Substitutions in a minibinder against SsgB

The target was the sporulation-specific cell division protein SsgB.

Target sequence: MNTTVSCELHLRLVVSSESSLPVPAGLRYDTADPYAVHATFHTGAEETVEWVFARDLLAEGLHRPTGTGDVRVWPSRSHGQGVVCIALSSPEGEALLEAPARALESFLKRTDAAVPPGTEHRHFDLDQELSHILAES

Starting binder sequence: RFLSEYYYEEFKEMKKELREAKTKEEKREVLASHSEIVVVLRAARRNPSYLSSYQRIKNSLLQ

Co-folded model of the target and the binder:
Amino acid sequence: MNTTVSCELHLRLVVSSESSLPVPAGLRYDTADPYAVHATFHTGAEETVEWVFARDLLAEGLHRPTGTGDVRVWPSRSHGQGVVCIALSSPEGEALLEAPARALESFLKRTDAAVPPGTEHRHFDLDQELSHILAES
Amino acid sequence: RFLSEYYYEEFKEMKKELREAKTKEEKREVLASHSEIVVVLRAARRNPSYLSSYQRIKNSLLQ
Repeated sequence: MNTTVSCELHLRLVVSSESSLPVPAGLRYDTADPYAVHATFHTGAEETVEWVFARDLLAEGLHRPTGTGDVRVWPSRSHGQGVVCIALSSPEGEALLEAPARALESFLKRTDAAVPPGTEHRHFDLDQELSHILAES
Repeated sequence: RFLSEYYYEEFKEMKKELREAKTKEEKREVLASHSEIVVVLRAARRNPSYLSSYQRIKNSLLQ
């Protein structure tokens, strides 16, 4: 039996030290993909962008700077409110997003209730996953 | 190309660790310790255009 945990967040895209733009986002966690948090960023009237984050990356980023790839996550404050900063990097530039820390934490607690950390293996076929990974060139 | 180059070395390391692991528990621990690349690989498997979306995401967000 698969379960989905979801929420809607209002992120801010930081464009300068003095300005930011709202980016509505949906987060989804499916117990059949237990390491992943899927995000849909609404970037225009009919424009959406999909991104996947490791659940444990977001969870650690609530408390301390983390990330080893093209995504960095760290806690901060914005206008006296706790936020989680998410930096996305590419050859074409960087984007800095702010997510409300309490809302993200609440979402992650709901995912922890659905699949406690350390029990993710119960929710996917290990042999099938290994077959896919080791067949990749 | 940025994404594939960035994760390519971690992917090779994860495959090496998986081949060296002797038990299912050890293999599970390898996957858990490389969760960032595991989620990207699974997303790309479900949507082949996911990796090219990284470029579109950044361009869209920066405009």

All structures and effects on binding described here were computed predictions, plausible perhaps, but never measured.

The first trial, Lys15→Trp/Arg42→Tyr, greatly reduced predicted binding. In the starting binder, Lys15 on helix 1 lay against target Ile133 and Leu134 and hydrogen-bonded to the Glu136 backbone, while Arg42 on helix 3 formed salt bridges with target Asp33 and Glu129. The variant could not be placed reliably, perhaps because bulky neutral rings suited this acidic region poorly. The starting design remained the template, the best design so far and the basis for the next trial.

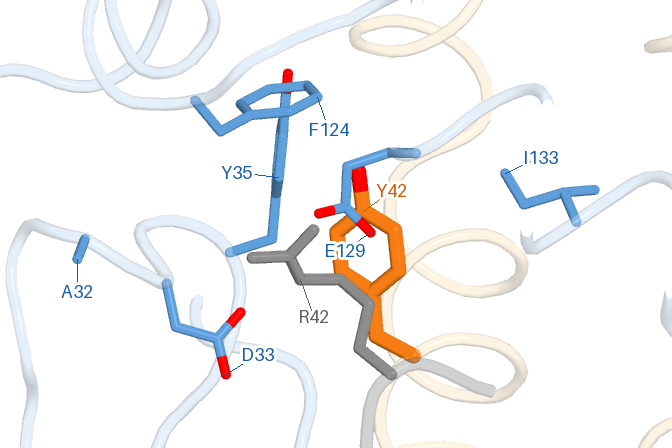
Arg42→Tyr near target Asp33 and Glu129, with the old side chain in gray, the new one in orange and target residues in blue. Only one of the repeated predictions is pictured each time, with dashes for its possible hydrogen bonds; the text goes by what most predictions agree on, which may be fewer bonds.

Arg28→Ser/Glu36→Gly left predicted binding essentially unchanged. On helix 2, Ser28 kept the arginine's contact with target His121 but not Leu126. On helix 3, Gly36 gave up packing against target Leu57 and a hydrogen bond to Thr68. New contacts elsewhere, including binder Leu31 against target Leu130, may have compensated. The template was kept.

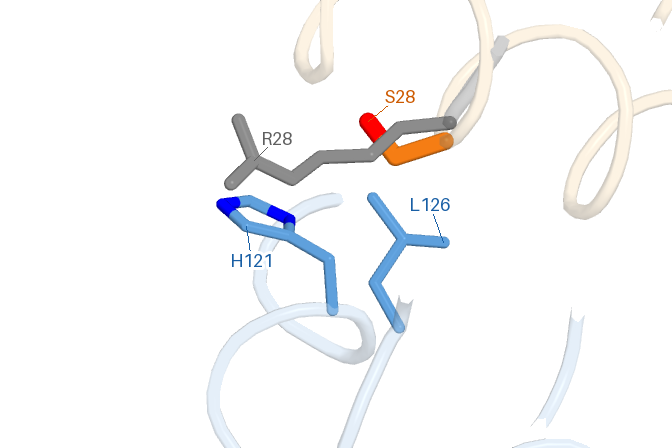
Arg28→Ser beside target His121 and Leu126.

With Glu36→Gln, predicted binding improved. The glutamate had hydrogen-bonded to target Thr68, whereas the glutamine bonded to the backbone of target Val52 and Ala54. An amide can donate as well as accept hydrogen bonds, which may have suited this strand in this particular design. Gln36 entered the template.

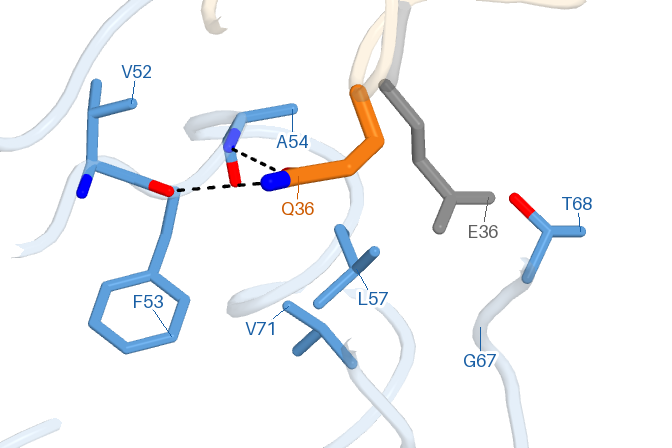
Glu36→Gln among target Val52, Ala54, Leu57 and Thr68.

Predicted binding was much weaker after Met14→Gln/Tyr50→Phe, and the pair was dropped. Binder Met14 had rested on target Ile133, and Tyr50 on helix 4 had packed against target Trp51 and Val52 while hydrogen-bonding to the Val52 backbone. No dependable complex emerged. Either the added polarity at position 14 or the missing hydroxyl at position 50 could have been responsible.

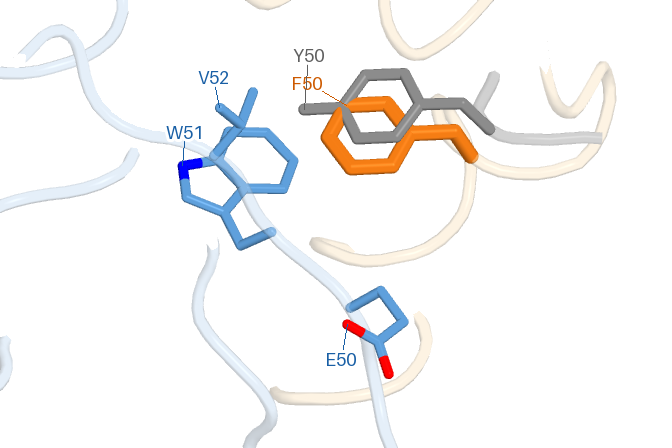
Tyr50→Phe with target Glu50, Trp51 and Val52.

Leu18→Tyr/Tyr50→Val sharply reduced predicted binding and was discarded. On helix 1, Tyr18 still touched target Leu134 but traded packing against Leu130 for a hydrogen bond to Asp127. Binder Val50 made no lasting contact, presumably being too short to reach the target strand. This again suggested a role for Tyr50, although neither trial changed it alone.

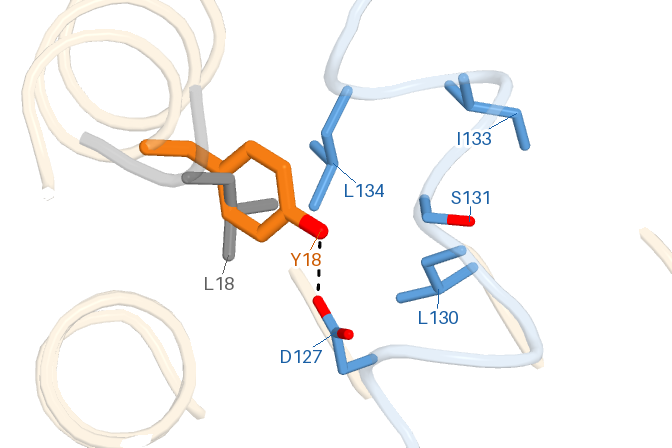
Leu18→Tyr near target Asp127, Leu130 and Leu134.

Ile57→Lys/Lys58→Leu, both on helix 4, made predicted binding stronger. Lys57 preserved the isoleucine's packing against target Val49 and Trp51 and added a hydrogen bond to the Glu50 backbone. Position 58 had contacted target Glu92, Gly93 and Glu94; as leucine it settled against Leu88, Ser89, Gly93 and Ala95. Lysine's long stem and polar tip plausibly suited one site and leucine's nonpolar bulk the other, though their contributions were not separated. Both joined the template.

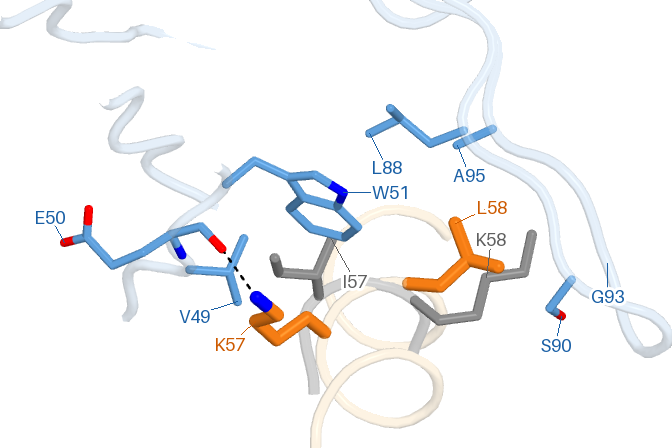
Ile57→Lys/Lys58→Leu with target Val49, Glu50, Trp51, Leu88 and Ala95.

Ala32→Lys made no appreciable difference to predicted binding and was not adopted. The alanine on helix 2 had only grazed target Asp56, and the lysine formed a salt bridge with it. Such a bridge may barely repay the cost of shedding water and immobilizing a flexible side chain.

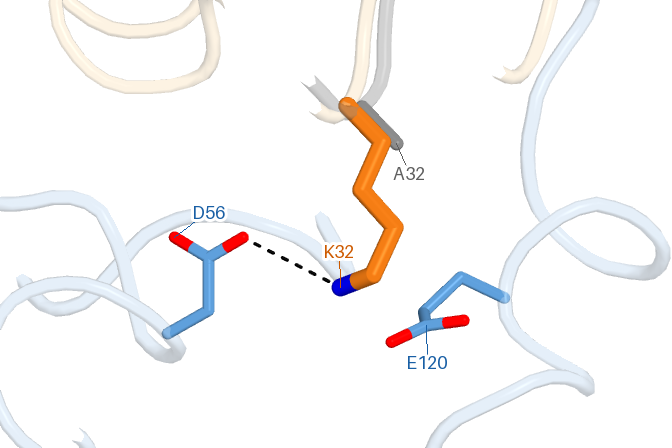
Ala32→Lys near target Asp56 and Glu120.

The Leu51→Tyr/Asn59→Asp trial reduced predicted binding, so the template stood. Neither original helix 4 residue had engaged the target consistently, nor did Tyr51. Asp59, however, brought a negative charge close to target Glu92, making repulsion a likely contributor.

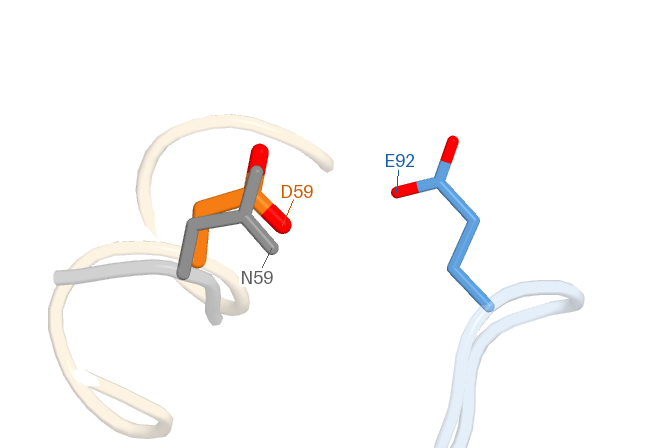
Asn59→Asp beside target Glu92.

After Tyr54→Thr/Lys57→Trp, predicted binding was about the same. Binder Thr54 still touched target Trp51 but lacked the tyrosine's contacts with Asp70, Ser89 and Ser90. Binder Trp57 lost the bond to the target Glu50 backbone while extending its packing to Phe41 and Thr43. Gains and losses may have cancelled, and neither substitution was retained.

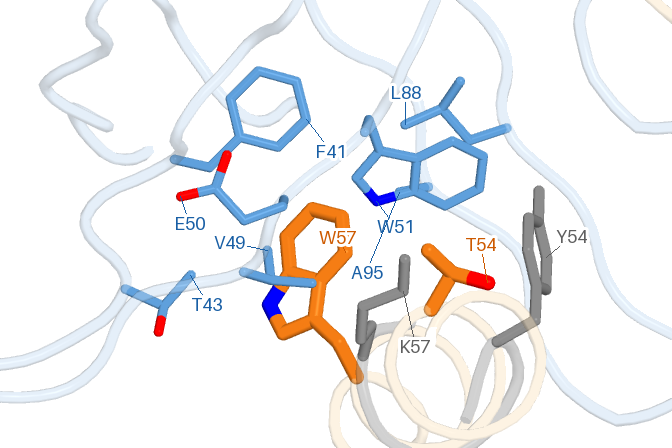
Tyr54→Thr/Lys57→Trp with target Phe41, Thr43, Val49 and Trp51.

Arg42→Val made predicted binding far weaker and was rejected. The arginine had packed against target Phe124 and paired with both Asp33 and Glu129, linking a target loop and helix. Valine only brushed these residues. Because this substitution stood alone, it was good evidence that the site favored a long, positively charged side chain.

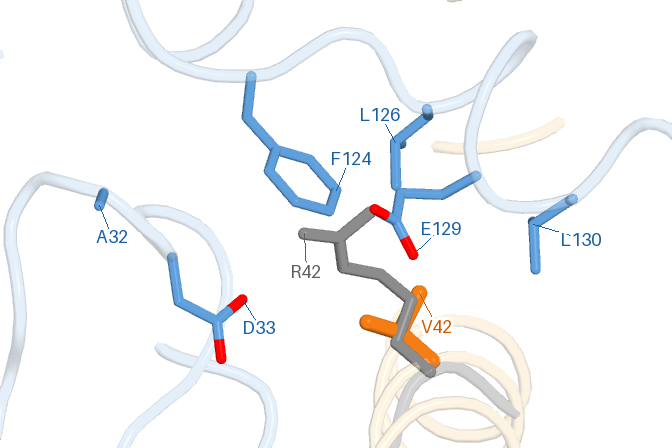
Arg42→Val among target Asp33, Phe124 and Glu129.

Phe2→Glu reduced predicted binding and was set aside. The ring at the start of helix 1 had lain against target Ser90 and Pro91, whereas glutamate found no regular partner. The lost packing was not necessarily the cause, since the substitution also added negative charge to a binder facing an acidic target surface.

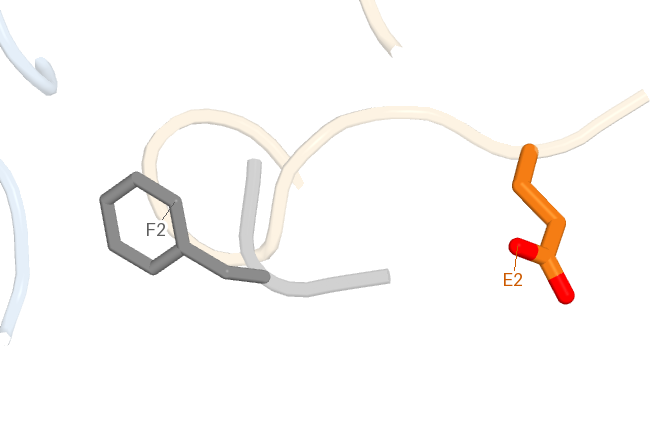
Phe2→Glu, with the old binder laid onto the new pose and no target residue near enough to draw.

With Gln36→Phe, predicted binding was greatly reduced, and the template stayed as it was. The variant had no trustworthy placement on the target. A phenyl ring could not reproduce glutamine's bonds to the target Val52 and Ala54 backbone, but since glycine had been tolerated here in an earlier pair, excess bulk seemed the likelier problem.

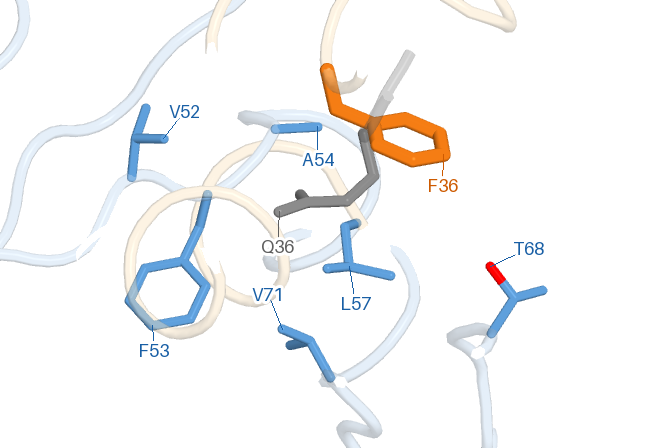
Gln36→Phe laid onto the earlier design's pose, near target Val52, Ala54 and Leu57.

Predicted binding held steady with Phe2→Ser, which was not carried forward. Like glutamate, serine lost the contacts with target Ser90 and Pro91. The ring therefore appeared dispensable, and the earlier penalty more probably came from glutamate's charge.

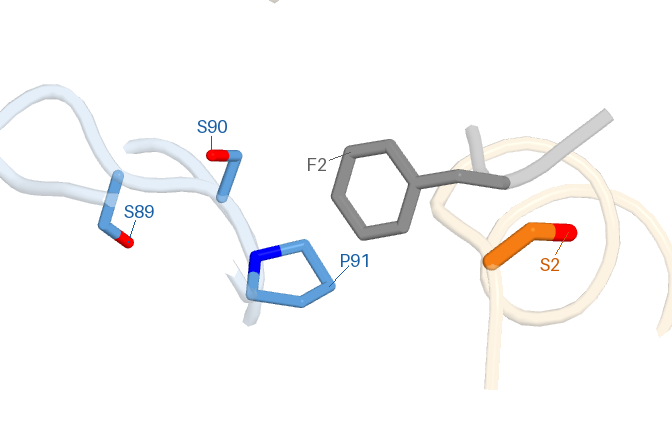
Phe2→Ser with target Ser89, Ser90 and Pro91.

Lys57→Leu/Leu58→Met gave much weaker predicted binding and was dropped. Binder Leu57 gained packing against target Phe41 and Leu88 but lost the Glu50 backbone bond. Binder Met58 reached target Ser90 in place of Gly93 and Ala95, and neighboring binder residues Tyr54 and Gln55 lost hydrogen bonds. Helix 4 may have been seated less well, though the contacts did not fully explain so large an effect.

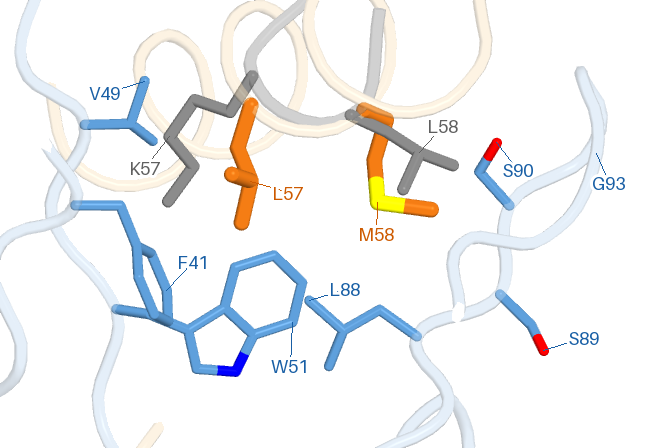
Lys57→Leu/Leu58→Met among target Phe41, Trp51, Leu88 and Ser90.

For Gln55→Phe/Leu58→Phe, predicted binding was reduced, leaving the template in place. Binder Phe55 merely skimmed target Ser90, to which glutamine had hydrogen-bonded. Binder Phe58 met target Trp51 and Leu88 but no longer Ser89, Gly93 or Ala95. One or both rings probably fitted this surface less well than the smaller residues.

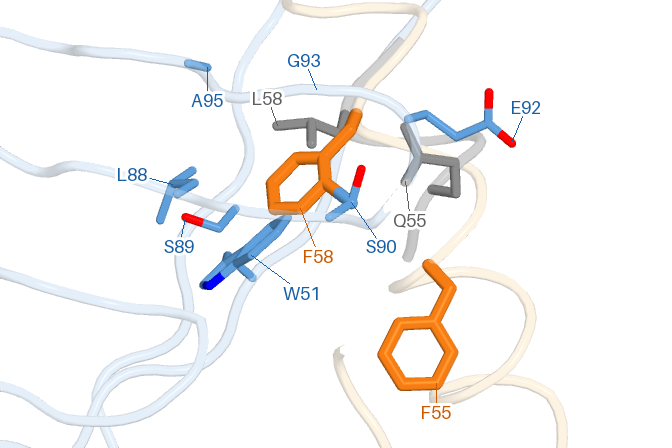
Gln55→Phe/Leu58→Phe with target Trp51, Leu88, Ser90 and Ala95.

Val39→Phe/Lys57→Phe severely reduced predicted binding and was discarded. On helix 3, Val39 had nestled among target Tyr35, Ala36, Val52 and Ala54, a space likely too tight for phenylalanine. Binder Phe57 also lacked the amine for bonding to the target Glu50 backbone. With no reliable complex to inspect, the cause remained uncertain, although position 57 had accommodated tryptophan in another pair.

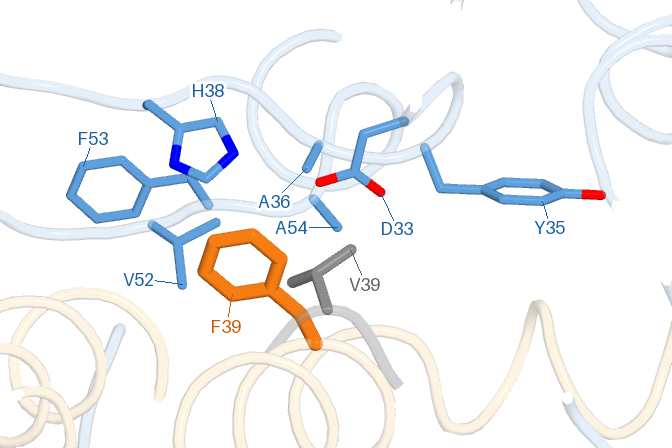
Val39→Phe laid onto the earlier design's pose, among target Tyr35, Ala36, Val52 and Ala54.

Gln36→Glu left predicted binding roughly unchanged. The restored glutamate kept the packing against target Leu57 but lost the backbone bonds to Val52 and Ala54. Glutamine's earlier advantage thus seemed to depend on the rest of the design, for reasons the contacts did not reveal. The template kept Gln36.

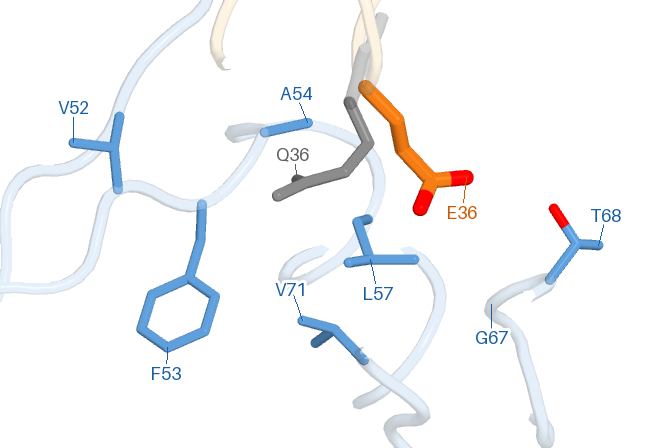
Gln36→Glu near target Val52, Ala54, Leu57 and Thr68.

The best design overall carried Glu36→Gln/Ile57→Lys/Lys58→Leu. Its interface was modelled with confidence, and its predicted binding was much stronger than that of the starting binder.

Final binder sequence: RFLSEYYYEEFKEMKKELREAKTKEEKREVLASHSQIVVVLRAARRNPSYLSSYQRKLNSLLQ

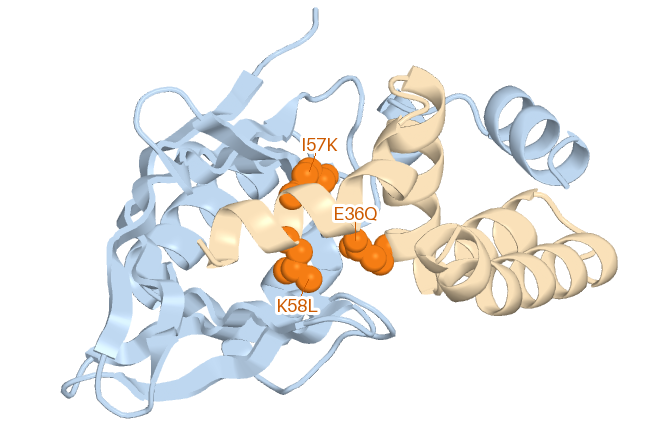
The final complex, with the target in pale blue, the binder in pale orange and the substituted side chains Gln36, Lys57 and Leu58 as orange spheres.

Taken together, the predictions favored a long, positive side chain at binder position 42, between target Asp33 and Glu129. Along the target strand around Val52, they favored glutamine or glutamate over a bulky ring at binder position 36 and, judging only from paired substitutions, a compact nonpolar residue at 39 and tyrosine at 50. Nonpolar binder residues at 14 and 18 covered target Ile133 and Leu130. On helix 4, the preferred combination was lysine at 57, which both packed and reached the target backbone, with leucine at 58 against target Leu88 and Ala95. The changes to avoid were shortening binder Arg42, adding negative charge at position 2 and probably 59, crowding position 36 and probably 39, and trading away the hydrogen bonds of helix 4 for nonpolar packing, which never improved predicted binding.